# Mutating a minibinder against a PTS EIIB type-1 domain-containing protein

Target sequence: MASKAEKIVAGLGGIENIEEVEGCITRLRTEVSDASLVDEAALKAAGAHGVVKMGTAIQVVIGTDADPIAAEIEDMM

Starting binder sequence: HLSSAEIRRRMAEKIEQLKQMTDARGAAQFYFDFSVQIIGHVTTEADKRAFIAFMDRMDALIRKIKAEQERRANQ

Modelled complex:
Amino acid sequence: MASKAEKIVAGLGGIENIEEVEGCITRLRTEVSDASLVDEAALKAAGAHGVVKMGTAIQVVIGTDADPIAAEIEDMM
Amino acid sequence: HLSSAEIRRRMAEKIEQLKQMTDARGAAQFYFDFSVQIIGHVTTEADKRAFIAFMDRMDALIRKIKAEQERRANQ
């Protein structure tokens, strides 16, 4: 079964699509290569409470587990 | 449905309320609860920019609260 971090990565378009990720207390601040690969419905299904897309800058509001999730994603990179 | 003006008013109010807090974990929960309430109303590009700036500001304030809380705990 895929972890929450793995599901978030899939919703961001896969690990190859993620240029940067930072845990910011309750959200992930991300930079992606191709914003068209970002699947907001998949991110919400993975536990995101909301997503803000501005170009290739993707903010994912996920809750107080943001920092551990970001660390897991960084380990995949 | 919240107007852009009301969204901004509420964000400004929450920033001022957060400035008065001294526990980082409580501040993070306060910020998260508000973010969940407001994010569905943030639809225009201008509102998205304002909300991202708000989140950056809240992050900075919470990091400041955390640093001060840790300093007090080390006295």

All structures and binding effects described here are computed predictions, and none has been measured.

## Round 1: leucine in place of Met55

Leucine in place of Met55, on the binder's third helix, is inferior by the score to the starting design. The backbone hydrogen bond and packing with target Arg27 survive, but contact with target Gln59 is lost, perhaps because branched leucine lacks methionine's reach.

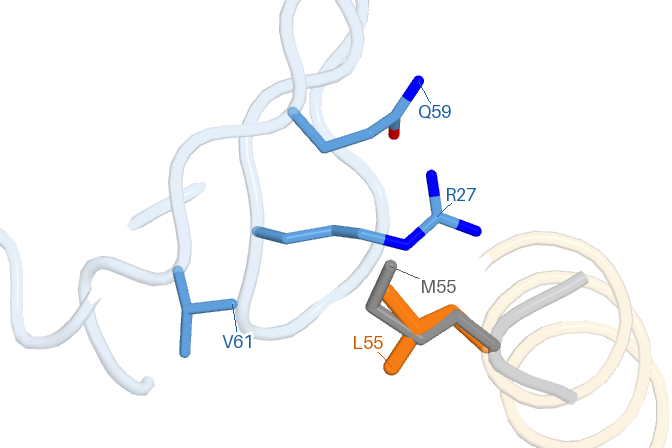
Binder Met55 (gray) becomes leucine (orange), with target Arg27, Gln59 and Val61 in blue. Only one of the repeated predictions is pictured each time, with dashes for its possible hydrogen bonds; some don't hold up in repeat predictions, and the text doesn't count them.

## Round 2: glutamate in place of Met55

By the score, glutamate at binder position 55 is inferior to the start. It adds a salt bridge to target Arg27 but loses target Gln59. A charge pair apparently cannot replace what the nonpolar methionine supplies.

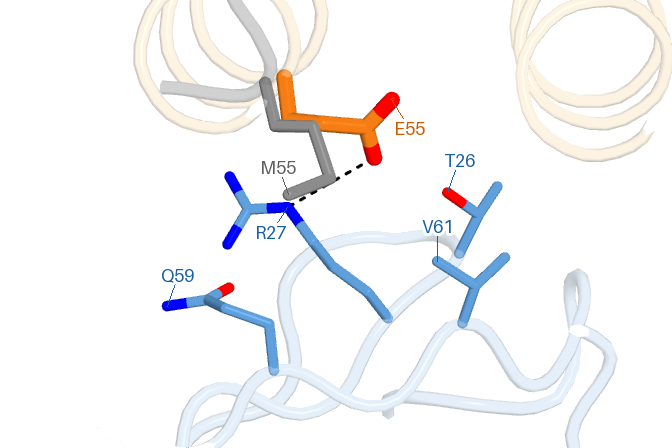
Glutamate in place of Met55, near target Thr26, Arg27, Gln59 and Val61.

## Round 3: leucine, aspartate and tyrosine in place of Lys48, Met55 and Asp56

These third-helix mutations are together far inferior by the score. The original residues touch target Val52, Lys53, Met54, Gln59, Arg27 and Arg29. The mutant cannot be placed reliably on the target, so no single mutation can be blamed.

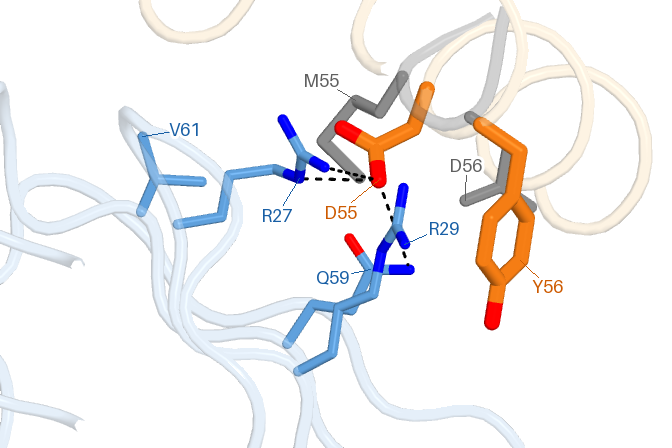
Aspartate and tyrosine in place of Met55 and Asp56, near target Arg27, Arg29 and Gln59.

## Round 4: arginine in place of Phe51

With arginine in place of the binder's Phe51, the design is far inferior by the score. Phenylalanine rests against target Val52, whereas arginine finds no lasting partner. Other contacts also disappear, including the salt bridge from binder Asp59 to target Arg27. A charge probably suits this nonpolar patch poorly.

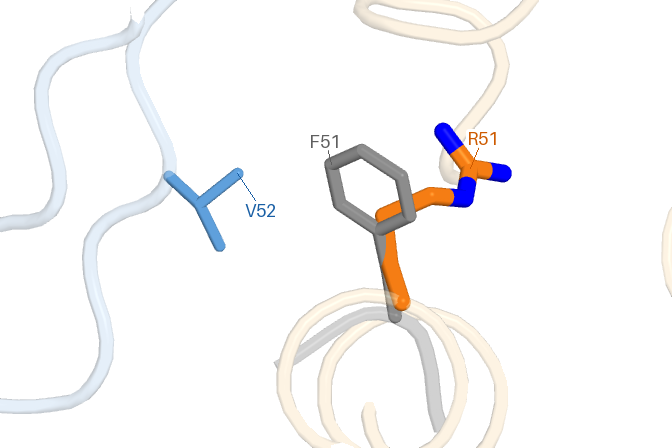
Arginine in place of Phe51, beside target Val52.

## Round 5: tyrosine in place of Gln29

Tyrosine in place of Gln29, on the binder's second helix, is about level by the score and is not kept. The ring adds contact with target Thr64, while binder Met55 loses its backbone hydrogen bond to target Arg27. An extra contact need not bring a gain.

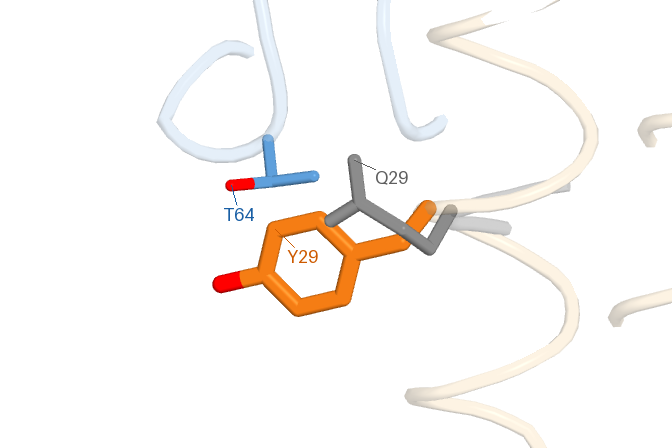
Tyrosine in place of Gln29, beside target Thr64.

## Round 6: glutamine in place of Met55

Glutamine at binder position 55 proves inferior by the score. It still lies against target Arg27 but loses the hydrogen bond there and the contact with target Gln59. Glutamine is close to methionine in length, which suggests that nonpolar character matters as well as reach.

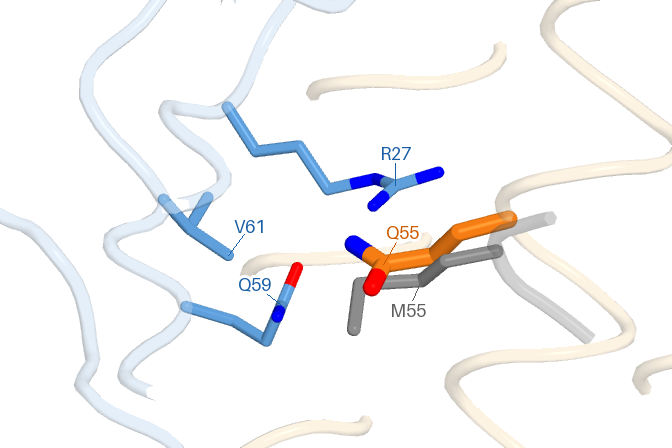
Glutamine in place of Met55, near target Arg27, Gln59 and Val61.

## Round 7: tyrosine in place of Lys48

This mutation leaves the binder far inferior by the score. Lysine lies across target Val52 and Met54 and hydrogen-bonds to the backbone of target Lys53. Tyrosine keeps only Val52, and binder Ile39, Ile52 and Met55 also lose packing. A rigid ring seemingly cannot imitate a flexible chain ending in an amine.

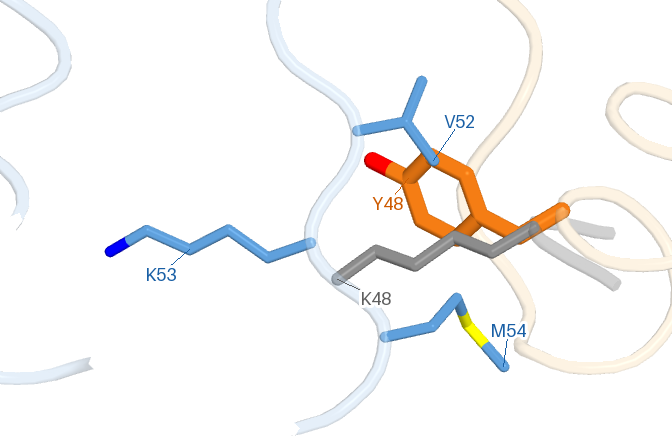
Tyrosine in place of Lys48, near target Val52, Lys53 and Met54.

## Round 8: asparagine, tyrosine and glutamate in place of Ala28, Val36 and Asp56

The combination is far inferior by the score, so the start remains the best design so far. Originally, binder Ala28 grazes target Ile25 and Thr26, Val36 meets target His49, and Asp56 pairs with target Arg27 and Arg29. The mutant yields no trustworthy model of the complex, leaving the cause unresolved.

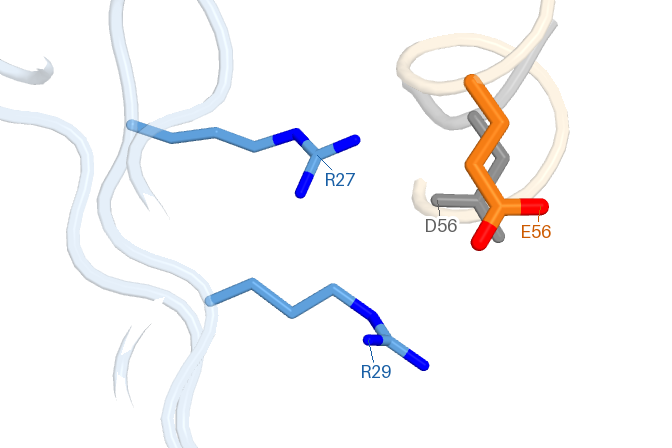
Glutamate in place of Asp56, near target Arg27 and Arg29.

## Round 9: leucine in place of Phe32

Leucine in place of Phe32, on the binder's second helix, is superior by the score and is carried forward. It retains target Thr26 and Gly63 while giving up His49 and Val61, and binder Met55 loses its backbone hydrogen bond. These losses do not explain the gain, though a smaller side chain may settle more easily against the target's loops.

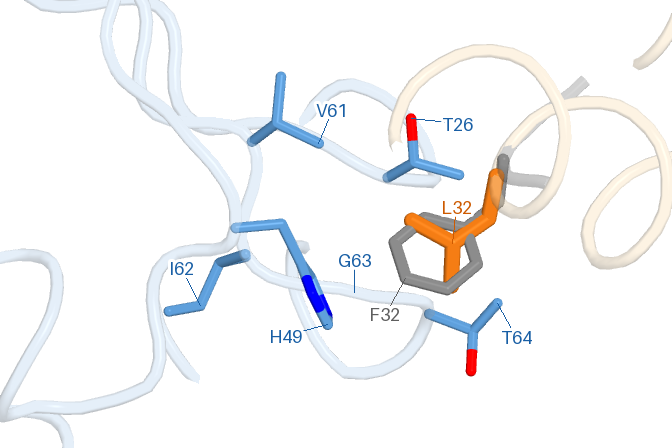
Leucine in place of Phe32, near target Thr26, His49, Val61 and Gly63.

## Round 10: lysine in place of Tyr31

By the score, lysine in place of binder Tyr31 is superior to the Leu32 design, and it is kept. Tyrosine only leans on target Thr26, while lysine adds hydrogen bonds to that residue and the backbone of target Cys24. These plausibly outweigh repulsion from nearby target Arg27. Binder Met55 also loses target Gln59, so that contact alone is unlikely to explain the preference for methionine.

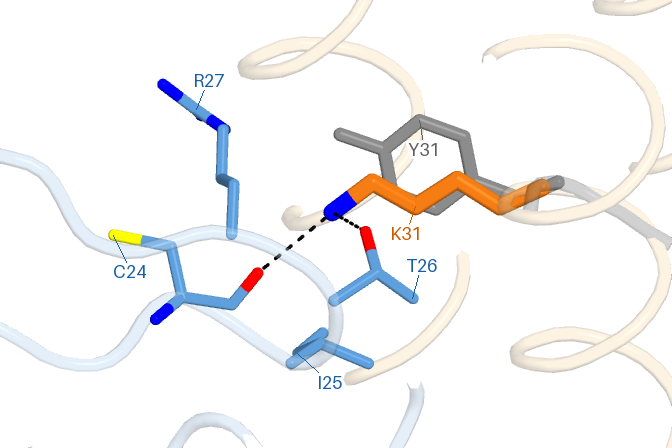
Lysine in place of Tyr31, near target Cys24, Ile25, Thr26 and Arg27.

## Round 11: tyrosine, methionine and valine in place of Lys48, Phe51 and Ile52

Against the best design so far, this set is far inferior by the score. In the binder, Tyr48 lacks the hydrogen bond to target Lys53, Met51 loses target Val52 and Val61, and the shorter valine at position 52 loses target Met54. Any of these losses along the target's strands could contribute.

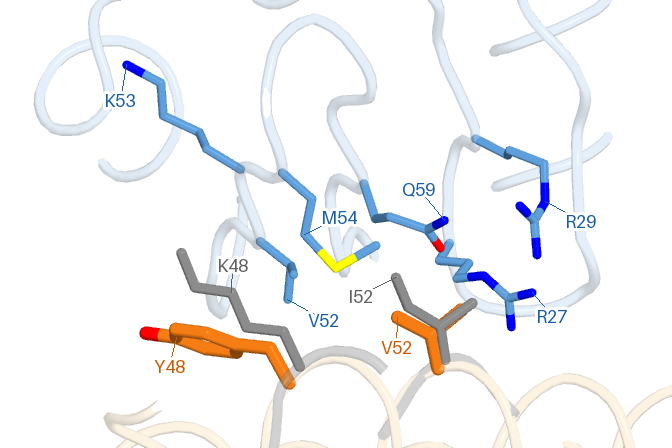
Valine and tyrosine in place of Ile52 and Lys48, near target Val52, Lys53, Met54 and Gln59.

## Round 12: leucine, glutamate and alanine in place of Lys31, Ser35 and Asp59

The resulting binder is superior by the score, and all three mutations are carried forward. Leu31 gives up lysine's hydrogen bonds but stays against target Thr26 and removes a positive charge near target Arg27. Where serine only brushes target Val61, Glu35 rests against it and hydrogen-bonds to target Thr26.

Binder Ala59 loses the salt bridge to target Arg27 but touches target Cys24 as well as Ile25. One helical turn away, binder Arg63 now reaches target Ile25 and the backbone of Gly23. The fit around this loop may be better, but no mutation can be credited separately.

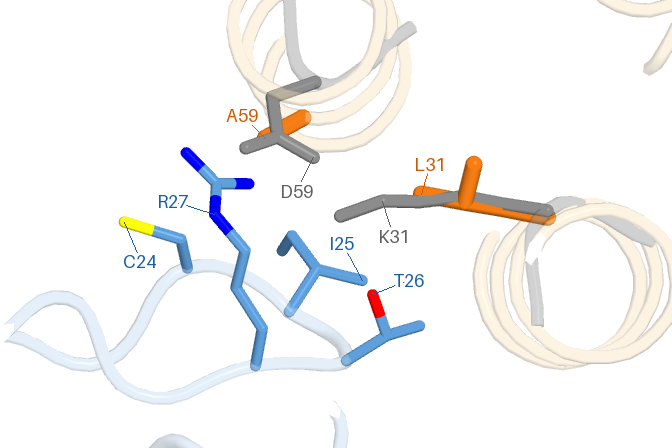
Leucine and alanine in place of Lys31 and Asp59, near target Cys24, Ile25, Thr26 and Arg27.

## Round 13: alanine in place of Arg49

Alanine in place of binder Arg49 makes little difference by the score and is not adopted. Both residues touch target Met54, so arginine's length and charge appear dispensable here.

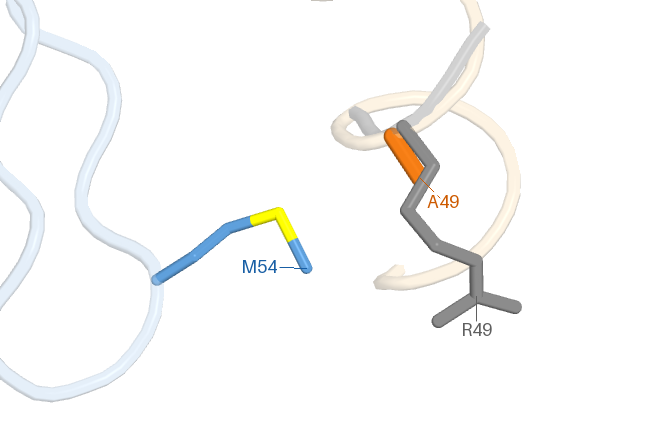
Alanine in place of Arg49, beside target Met54.

## Round 14: arginine in place of Lys14

The design is essentially unchanged by the score with arginine in place of Lys14, so lysine stays. This position on the binder's first helix keeps its positive charge and has no persistent target contact either way.

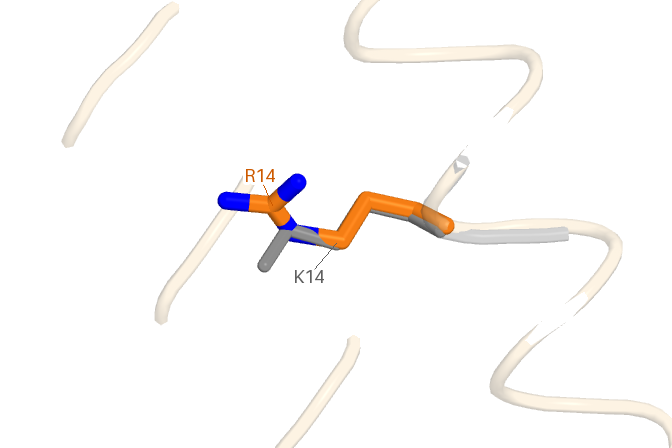
Arginine in place of Lys14, with no target residue near enough to show.

## Round 15: tyrosine in place of Lys48, leucines in place of Ile62 and Arg63

Together these binder mutations are far inferior by the score. Tyr48 loses target Lys53 and Met54, while Leu62 preserves contact with target Ile25. Leu63 forfeits arginine's contacts with target Gly23 and Ile25 and its salt bridge to target Asp67. Tyr48 alone is very costly in round 7, so the share due to Leu63 is uncertain.

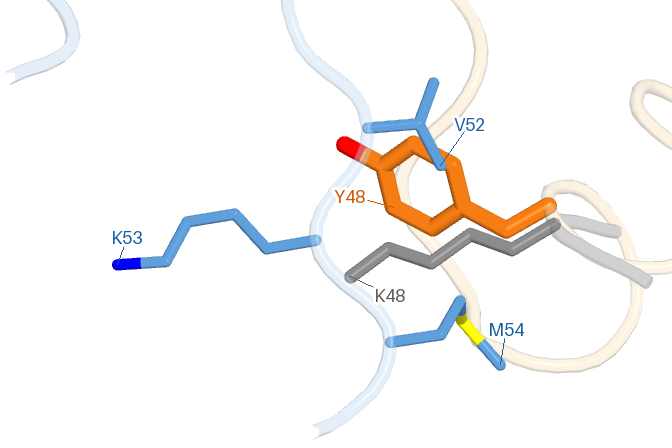
Tyrosine in place of Lys48, beside target Val52, Lys53 and Met54.

## Round 16: tryptophans in place of Phe51 and Asp56, glutamine in place of Ile52

This binder is inferior by the score and is set aside. Trp51 extends beyond target Val52 to Gln59 and Val61, and binder Gln52 trades nonpolar packing for a hydrogen bond to target Gln59. Trp56 lies against target Arg29 but cannot form aspartate's salt bridges. The added aromatic surface may not repay the lost charge pairing.

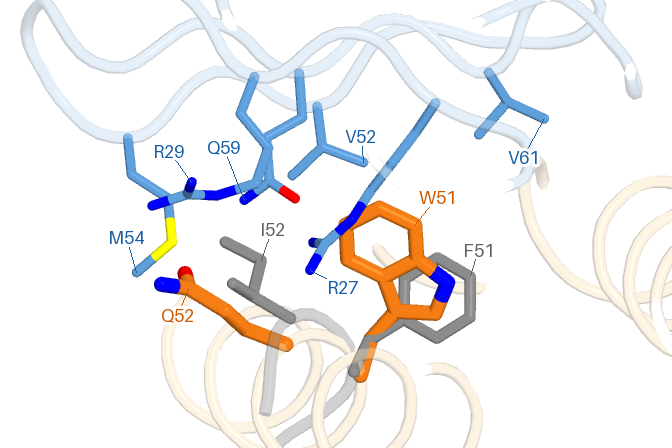
Glutamine and tryptophan in place of Ile52 and Phe51, near target Val52, Met54, Gln59 and Val61.

## The final design

The best design overall comes from round 12 and is far superior to the start by the score. Its mutated residues are Leu31, Leu32, Glu35 and Ala59.

Final binder sequence: HLSSAEIRRRMAEKIEQLKQMTDARGAAQFLLDFEVQIIGHVTTEADKRAFIAFMDRMAALIRKIKAEQERRANQ

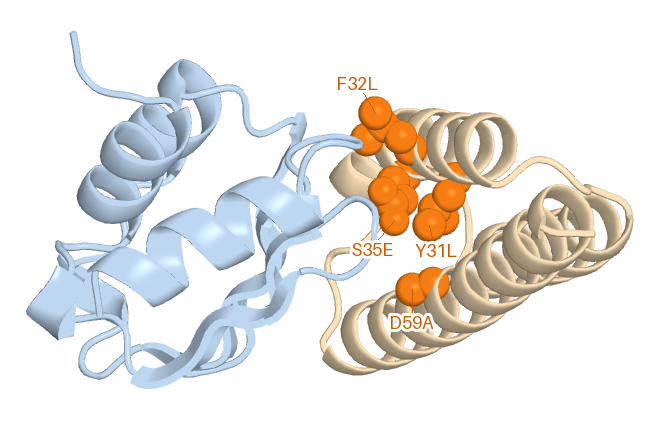
The final complex, with the target pale blue, the binder pale orange and side chains that differ from the start as orange spheres.

## What this target wants from a binder

Along the target's strands, the predictions favor nonpolar packing with well-placed polar groups. Binder Lys48 reaches the backbone of target Lys53, while binder Val36, Ile39, Phe51 and Ile52 cover the neighboring surface. Beside target Arg27, flexible, nonpolar Met55 is preferred to leucine, glutamate or glutamine. Binder Asp56 pairs with target Arg27 and Arg29, although it is never tested alone.

At the target's loops, the predictions favor leucine over phenylalanine at binder position 32. They also favor nonpolar Leu31, hydrogen-bonding Glu35 and small Ala59 as a group, with binder Ile62 against target Ile25 and binder Arg63 paired with target Asp67.

The clearest things to avoid, for predicted binding, are tyrosine at binder position 48 and arginine at 51. The mutations tried at binder positions 14, 29 and 49 matter little.